# Mutating a minibinder against an archaeal acyl-CoA thioesterase

The target is an acyl-CoA thioesterase from Candidatus Bathyarchaeota.

Target sequence: MEVLSVKIEVKVRSYDFDPLGVTHFLSYFRFVSEAFEELMEAAVRRKAMPKPGVRPKAIEVFSVSLPITKAECRYLASTRFGEILEVKPELEDVQPSHLTIKYNIYRKSNGQLVAEAHTRHAAVDKS

Starting binder: MALDPAEFSKEEIDEMIDMVDAMEENVPDDPEIREEAKELKARLKNVRRNGSPRQLRRVFSRLFIAIVVLLLRMLQREDERRQ

This is the structural model for those sequences.
Amino acid sequence: MEVLSVKIEVKVRSYDFDPLGVTHFLSYFRFVSEAFEELMEAAVRRKAMPKPGVRPKAIEVFSVSLPITKAECRYLASTRFGEILEVKPELEDVQPSHLTIKYNIYRKSNGQLVAEAHTRHAAVDKS
Amino acid sequence: MALDPAEFSKEEIDEMIDMVDAMEENVPDDPEIREEAKELKARLKNVRRNGSPRQLRRVFSRLFIAIVVLLLRMLQREDERRQ
Repeated sequence: MEVLSVKIEVKVRSYDFDPLGVTHFLSYFRFVSEAFEELMEAAVRRKAMPKPGVRPKAIEVFSVSLPITKAECRYLASTRFGEILEVKPELEDVQPSHLTIKYNIYRKSNGQLVAEAHTRHAAVDKS
Repeated sequence: MALDPAEFSKEEIDEMIDMVDAMEENVPDDPEIREEAKELKARLKNVRRNGSPRQLRRVFSRLFIAIVVLLLRMLQREDERRQ
């Protein structure tokens, strides 16, 4: 599947550290969750704006209507406070009832691939 | 409020219909995506007219998946063309 040209920048924050001063492994799931939300906002802005410059309120319900049902991350290099990460999503599997997005995560300063992640988003059958 | 699932009002459905209208305007040369957008809009209008509040909540997440999938396909198609 071809890599989307959309990229999302995520800053490593003070609350992302573990006791050794590097990014905690769990924080990468925050990074991809934020990247998914920004991807959806970019998609709406580019393809589904009913009025120019007016953000549809319906977009705010995407995260509660399409929950992540699986997430995984492979860690390739550590990152530190203050680094900017570029998250590049790929559409990996698109089905009527779920989708899977792969995220390649790079250190912006040198282009190094630091992590690879996947999220699966599926419909919940509840009210 | 740790778990307050979003309630989908008729106003939100109307806004989604408007979003799908905008999507249709952005896919003039892709008949498959255009047909999917027309079907999605018809389903949204039918739910808007005929759904009870309980029915709206029960089926709405699947309609959202359809919207999201269509949006991502359109974005992917545009990115492929720009290469």

All structures here are computed rather than measured, as is each mutation's effect, which comes from comparing predicted interfaces.

## Met19→His + Met74→Tyr

Met19, in the binder's first helix, lies against the target's Val44, Ala48, Pro50, Pro56 and Phe62. Met74, in the third helix, rests on target Lys47. If the binder takes both mutations, its complex is predicted to form less readily, and the starting design remains the running best.

No reliable pose emerges, so there are no new contacts to read. A polar histidine may suit that greasy patch poorly, but the tyrosine could also be responsible.

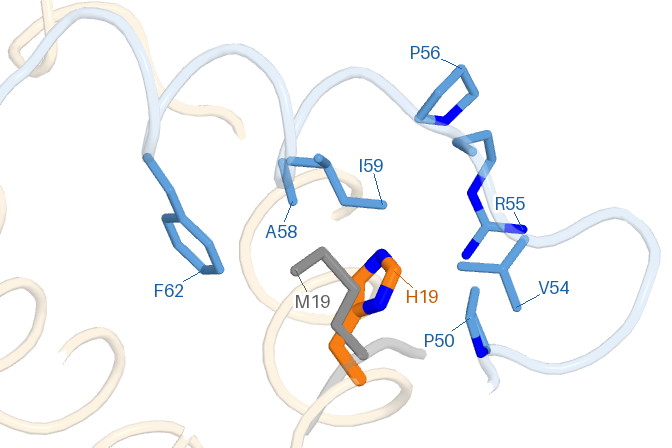
Met19→His with target Pro50, Pro56, Ile59 and Phe62; in the close-ups, the old side chain is gray, the new one orange and target residues blue. In every panel, a dashed line is a polar contact in that particular model; the text goes by what most predictions agree on, which may be fewer bonds.

## Phe8→Lys + Leu75→Glu

The binder's Phe8, in the first helix, touches target Val61, while Leu75, in the third, sits against target Val6, Ala43 and Arg46. The model suggests that this pair leaves affinity higher than before, making it the running best.

Lys8 finds no lasting partner. Glu75 keeps the Ala43 contact and forms salt bridges with target Arg46 and Lys47, and binder Glu12 now pairs with target Lys126. An acid beside two basic residues is the likeliest explanation, though the mutations are not tested separately.

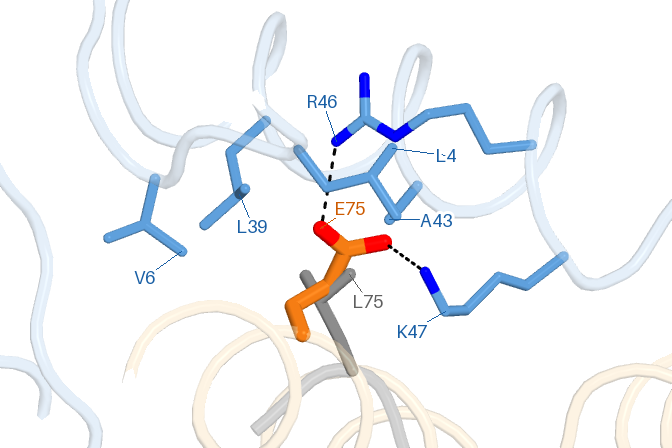
Leu75→Glu with target Ala43, Arg46 and Lys47.

## Leu72→Ile + Glu80→Arg

Further changes fall on the binder's third helix, where Leu72 nestles among target Leu39, Met40 and Leu91, and Glu80 has no regular partner. Judging by the prediction, these mutations probably impair binding, and they are dropped.

Ile72 meets the same residues and Arg80 stays free, so their contacts explain little. Branching nearer the backbone may shift the helix, since binder Phe64 loses target Val61 and binder Leu71 loses target Val44.

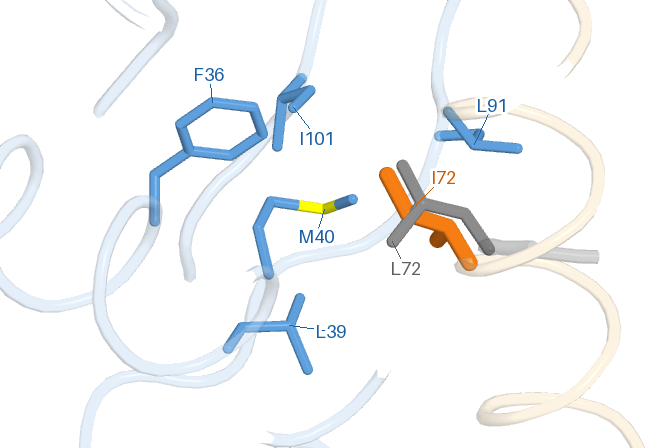
Leu72→Ile with target Leu39, Met40 and Leu91.

## Ile65→Leu

Ile65, midway along the binder's third helix, contacts target Leu66, Ser97, His98 and Ala123. Applied to the running best, Ile65→Leu is predicted to benefit binding, and it is carried forward.

Leucine keeps those neighbours and adds target Leu99, while binder Ser61 settles against target Val124. This lone mutation changes shape without changing size, so leucine's more distant branch presumably fits the hydrophobic site better.

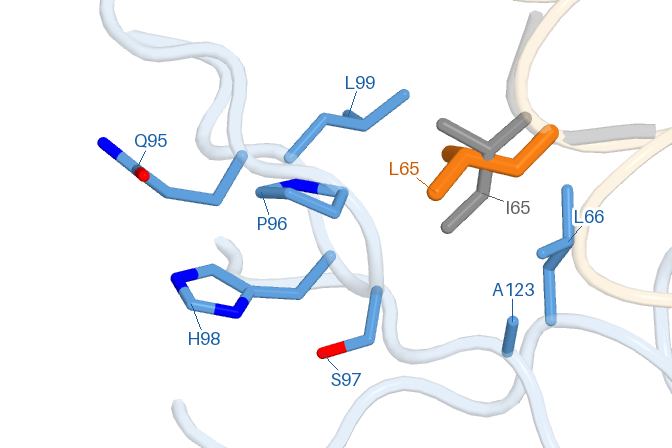
Ile65→Leu with target Leu66, Ser97, His98, Leu99 and Ala123.

## Glu12→Asp + Pro53→Ala + Phe64→Gly

The binder's Glu12 forms a salt bridge with target Lys126, and Pro53 stays clear of the target. Phe64, in the third helix, covers target Ala58, Phe62 and Leu66. With these mutations, the modelled complex forms less readily, so the running best stands.

The shorter Asp12 loses the bridge, Ala53 remains uninvolved, and Gly64 only grazes Phe62 and Leu66. Both the lost charge pair and the missing ring could contribute.

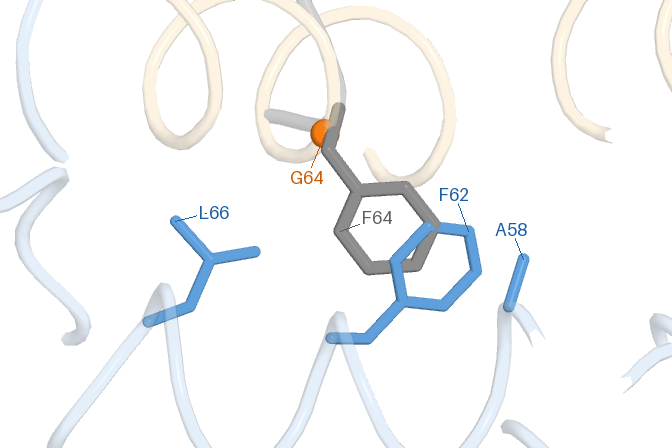
Phe64→Gly with target Ala58, Phe62 and Leu66.

## Glu12→Lys + Phe64→Asp + Glu78→Met

Binder Glu12 and Glu78 pair with target Lys126 and Lys47, respectively, and Phe64 occupies its hydrophobic patch. This candidate alters all three. Its predicted grip is greatly loosened, and it is discarded.

The binder has no dependable pose. Lys12 would face a like charge, Asp64 would put a carboxylate on a nonpolar surface, and Met78 cannot form a salt bridge, but their shares cannot be separated.

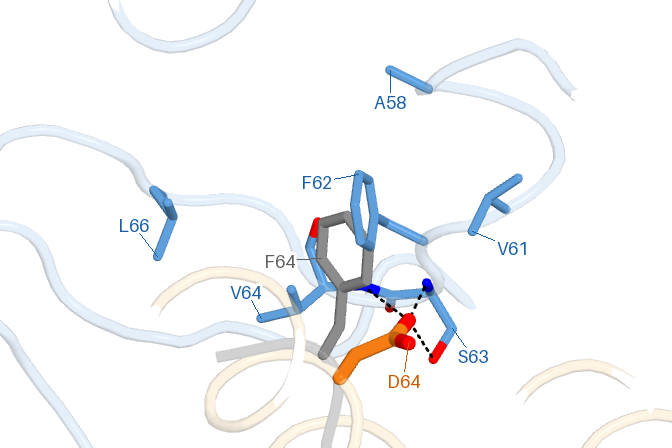
Phe64→Asp with target Ala58, Val61, Phe62 and Leu66.

## Arg73→Leu + Asp79→Ala + Arg82→Gln

Toward the binder's C-terminus, Arg73 brushes target Leu91 and Val94, Asp79 skims target Ser5 and Val6, and Arg82 has no steady contact. If these are replaced, the complex is expected to form more readily. This becomes the running best.

Ala79 sits against target Leu4 and Ser5, Leu73 only brushes Leu91, and Gln82 stays free. Binder Arg62 also gains target Ser97. Shedding poorly paired charges near nonpolar residues may help, though no single mutation can be credited.

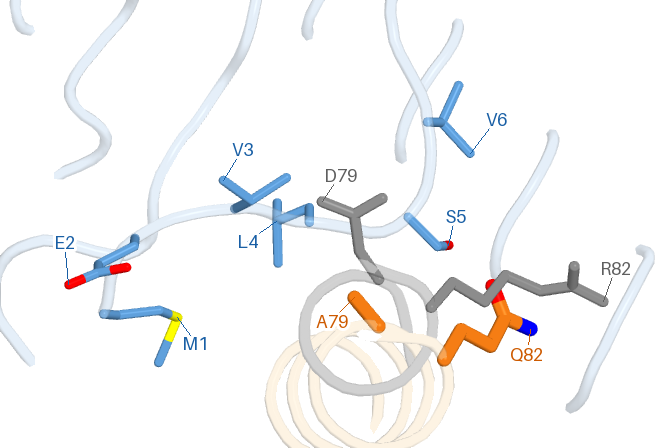
Asp79→Ala and Arg82→Gln with target Val3, Leu4, Ser5 and Val6.

## Glu15→Leu + Arg62→Ala + Glu75→Asp

Glu15, in the binder's first helix, lies on target Pro56 and Lys57 and hydrogen-bonds to the backbone of Lys57 and Ala58. Binder Arg62 touches target Ser97 and Ala123, and Glu75 bridges target Arg46 and Lys47. The model suggests that this set leaves affinity far lower than before, and it is not kept.

Leu15 cannot make those hydrogen bonds, and Ala62 hardly reaches Ala123. Asp75 keeps Arg46 and hydrogen-bonds to target Ser5, but gives up Ala43 and Lys47. The losses at several sites plausibly add up.

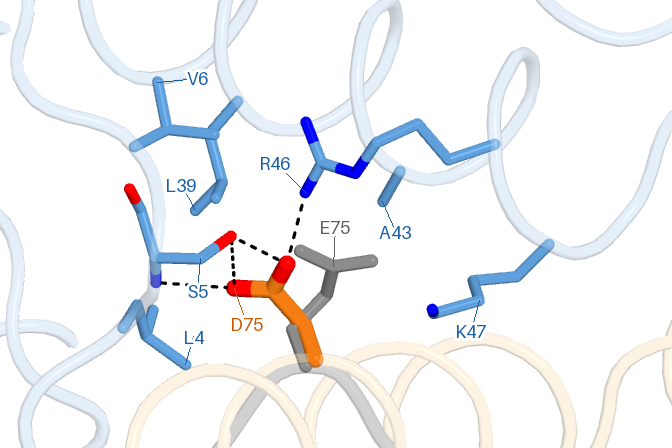
Glu75→Asp with target Ser5, Ala43, Arg46 and Lys47.

## Met16→Leu + Phe60→Tyr + Val69→Ala

Met16, in the binder's first helix, has no consistent target contact. In the third, Phe60 leans on target Lys126 and Val69 on target Val94. Going by the model, these mutations probably improve binding, and they join the running best.

Tyr60 and Ala69 keep the same partners, and Leu16 just reaches target Ala58. Binder Met19 and Phe64 both gain target Ile59, though Met19 loses Ala48. The benefit may come from this repacking, but its source is unclear.

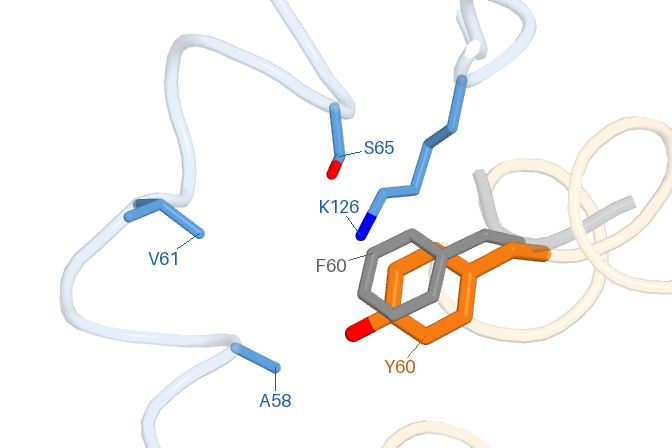
Phe60→Tyr with target Ala58, Val61, Ser65 and Lys126.

## Phe64→Gly + Glu78→Asp

Binder Phe64 now contacts target Ala58, Ile59, Phe62, Ser65 and Leu66. Glu78 touches target Val3 and forms a salt bridge with Lys47. Applied together, the mutations are predicted to be detrimental, and neither is retained.

Asp78 preserves the bridge but loses Val3. Gly64 leaves its patch largely bare, and binder Arg57 loses its backbone hydrogen bond with target Lys126. The absent ring looks the likelier cause.

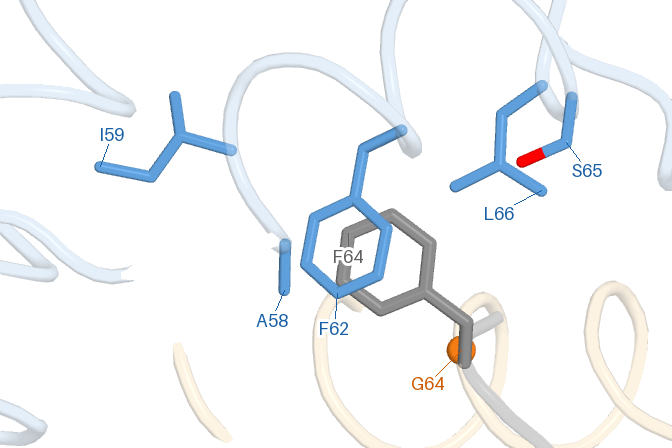
Phe64→Gly with target Ala58, Ile59, Phe62, Ser65 and Leu66.

## Val68→Ala + Glu78→Asp

Val68, one turn beyond Phe64 on the binder, fits against target Met40, Phe62 and Leu66, while Glu78 meets target Val3 and Lys47. Upon these substitutions, the computed complex forms less readily, leaving the running best unchanged.

Ala68 scarcely reaches its neighbours, whereas Asp78 again holds the salt bridge. Removing valine's methyl groups probably leaves a gap in the hydrophobic centre.

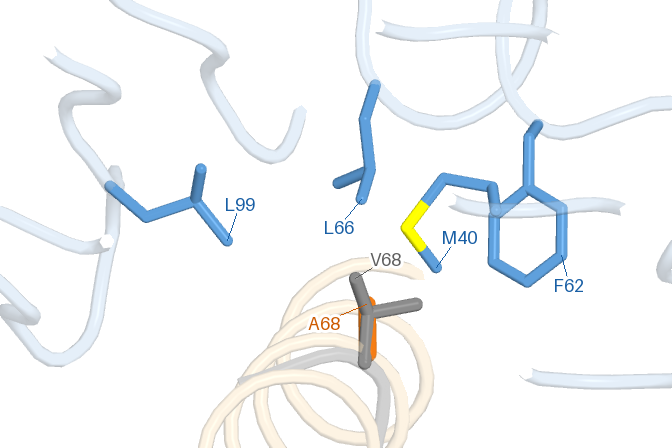
Val68→Ala with target Met40, Phe62, Leu66 and Leu99.

## Leu56→Met + Phe64→Gly

Leu56, early in the binder's third helix, does not engage the target, while Phe64 spans the patch around target Phe62. The candidate changes both. Its modelled hold is loosened, and it is set aside.

Met56 also makes no lasting contact. Binder Leu16 and Tyr60 pick up target Phe62 and Val61, respectively, but apparently cannot make up for the missing ring.

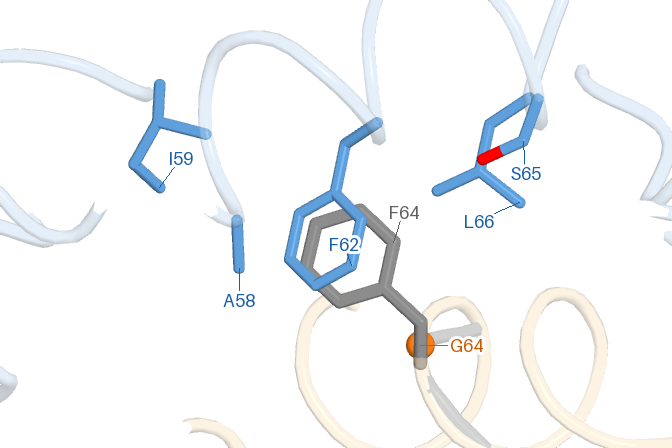
Phe64→Gly with target Ala58, Ile59, Phe62 and Leu66.

## Val68→Ala

Here the only change is to binder Val68, which contacts target Met40, Phe62 and Leu66. If it becomes alanine, the complex is predicted to form less readily, so valine stays.

Ala68 again makes only glancing contacts, and binder Met19 loses target Ile59. This mutation is sufficient for a loss by itself, most likely because it underfills the site.

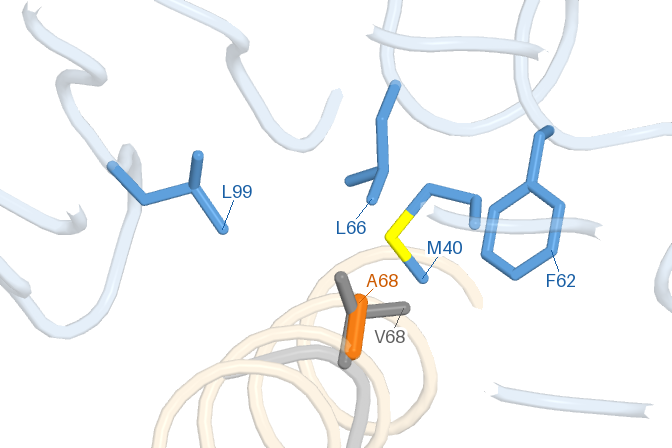
Val68→Ala with target Met40, Phe62, Leu66 and Leu99.

## Glu78→Asp

Binder Glu78, touching target Val3 and paired with Lys47, is now changed alone. The model suggests that affinity stays about where it was, and the running best keeps glutamate.

Asp78 loses the packing but retains the salt bridge, so side-chain length seems to matter little here. That points to Gly64 and Ala68 as the costly mutations in the earlier pairs with Asp78.

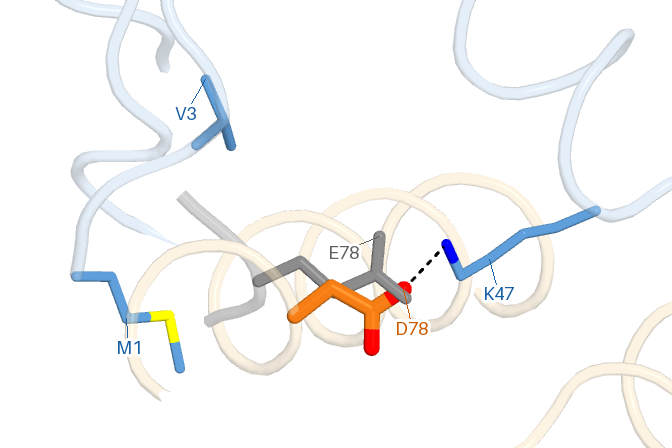
Glu78→Asp with target Met1, Val3 and Lys47.

## Asp4→Glu + Glu12→Asp + Phe64→Gly

Asp4, in the binder's opening loop, has no target partner. Glu12 pairs with target Lys126, and Phe64 lies across target Ile59, Phe62 and Leu66. On the computed evidence, this combination probably weakens binding, and it is not adopted.

Glu4 remains free, Asp12 again misses Lys126, and Gly64 retains only marginal contact. Every candidate lacking Phe64 fares worse, which argues for the ring even though it is never changed alone.

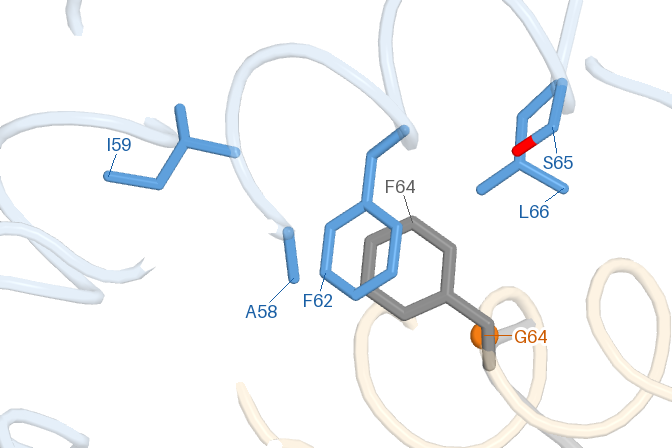
Phe64→Gly with target Ile59, Phe62, Ser65 and Leu66.

## Met19→Val + Ala69→Arg

Binder Met19 now rests on target Pro50, Pro56 and Ile59, and Ala69 on target Val94. Applied to the running best, these mutations are predicted to be strongly detrimental, and they are rejected.

Val19 loses Pro50, and nearby Glu15 loses its packing on target Pro56 and Lys57 and its hydrogen bond to the Lys57 backbone. Arg69 still touches Val94, but brings bulk and charge to a nonpolar neighbour. Either mutation might disturb the fit.

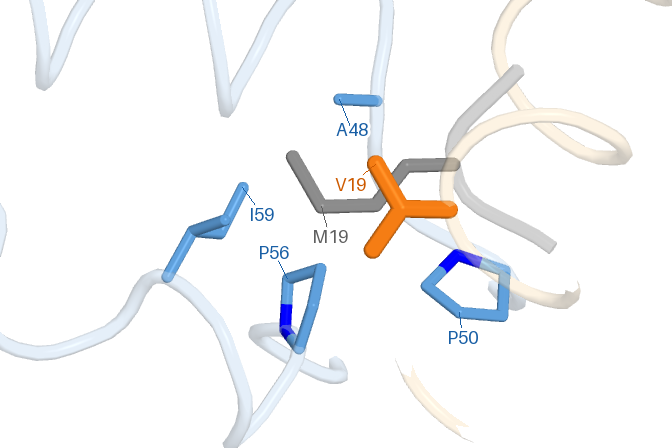
Met19→Val with target Ala48, Pro50, Pro56 and Ile59.

## What the target wants from a binder

The best design overall carries Phe8→Lys + Met16→Leu + Phe60→Tyr + Ile65→Leu + Val69→Ala + Arg73→Leu + Leu75→Glu + Asp79→Ala + Arg82→Gln. It is predicted to bind far better than the starting design, and its interface is modelled with confidence.

Final binder: MALDPAEKSKEEIDELIDMVDAMEENVPDDPEIREEAKELKARLKNVRRNGSPRQLRRVYSRLFLAIVALLLLMEQREAERQQ

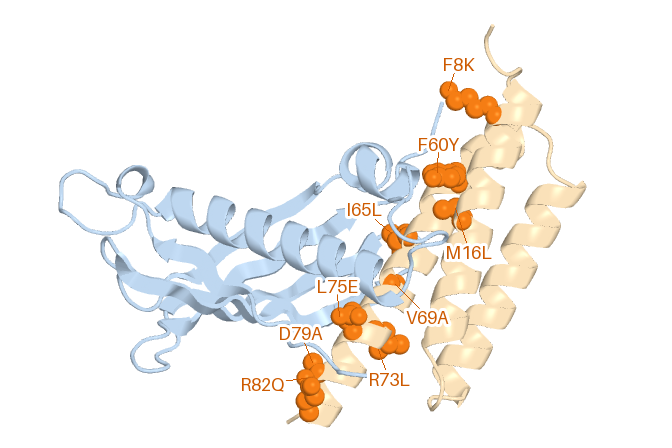
The final complex, with the target pale blue, the binder pale orange and side chains that differ from the start shown as orange spheres.

The predictions favor a well-filled hydrophobic face on the binder's third helix: a large ring at 64 against target Ile59, Phe62 and Leu66, leucine at 65 reaching target Leu99, valine rather than alanine at 68, and leucine at 72 against target Leu39, Met40 and Leu91. On the first helix, they favor a long nonpolar side chain, Met19, against target Pro50 and Pro56.

Around that core, they favor acids on the binder. Glu12 and Glu75 appear to need their full length to pair with target Lys126 and with Arg46 and Lys47, respectively, while Glu15 binds the backbone of target Lys57 and Ala58. At 78, either acid serves. Alanine is accommodated at 69 and 79.

The changes to avoid, on these predictions, are hollowing out the core, placing charge on its nonpolar patches, and shortening, neutralizing or reversing the acids at 12, 15 and 75. The evidence is most direct at binder positions 65, 68 and 78, where mutations are tested alone; the rest is inferred from combinations.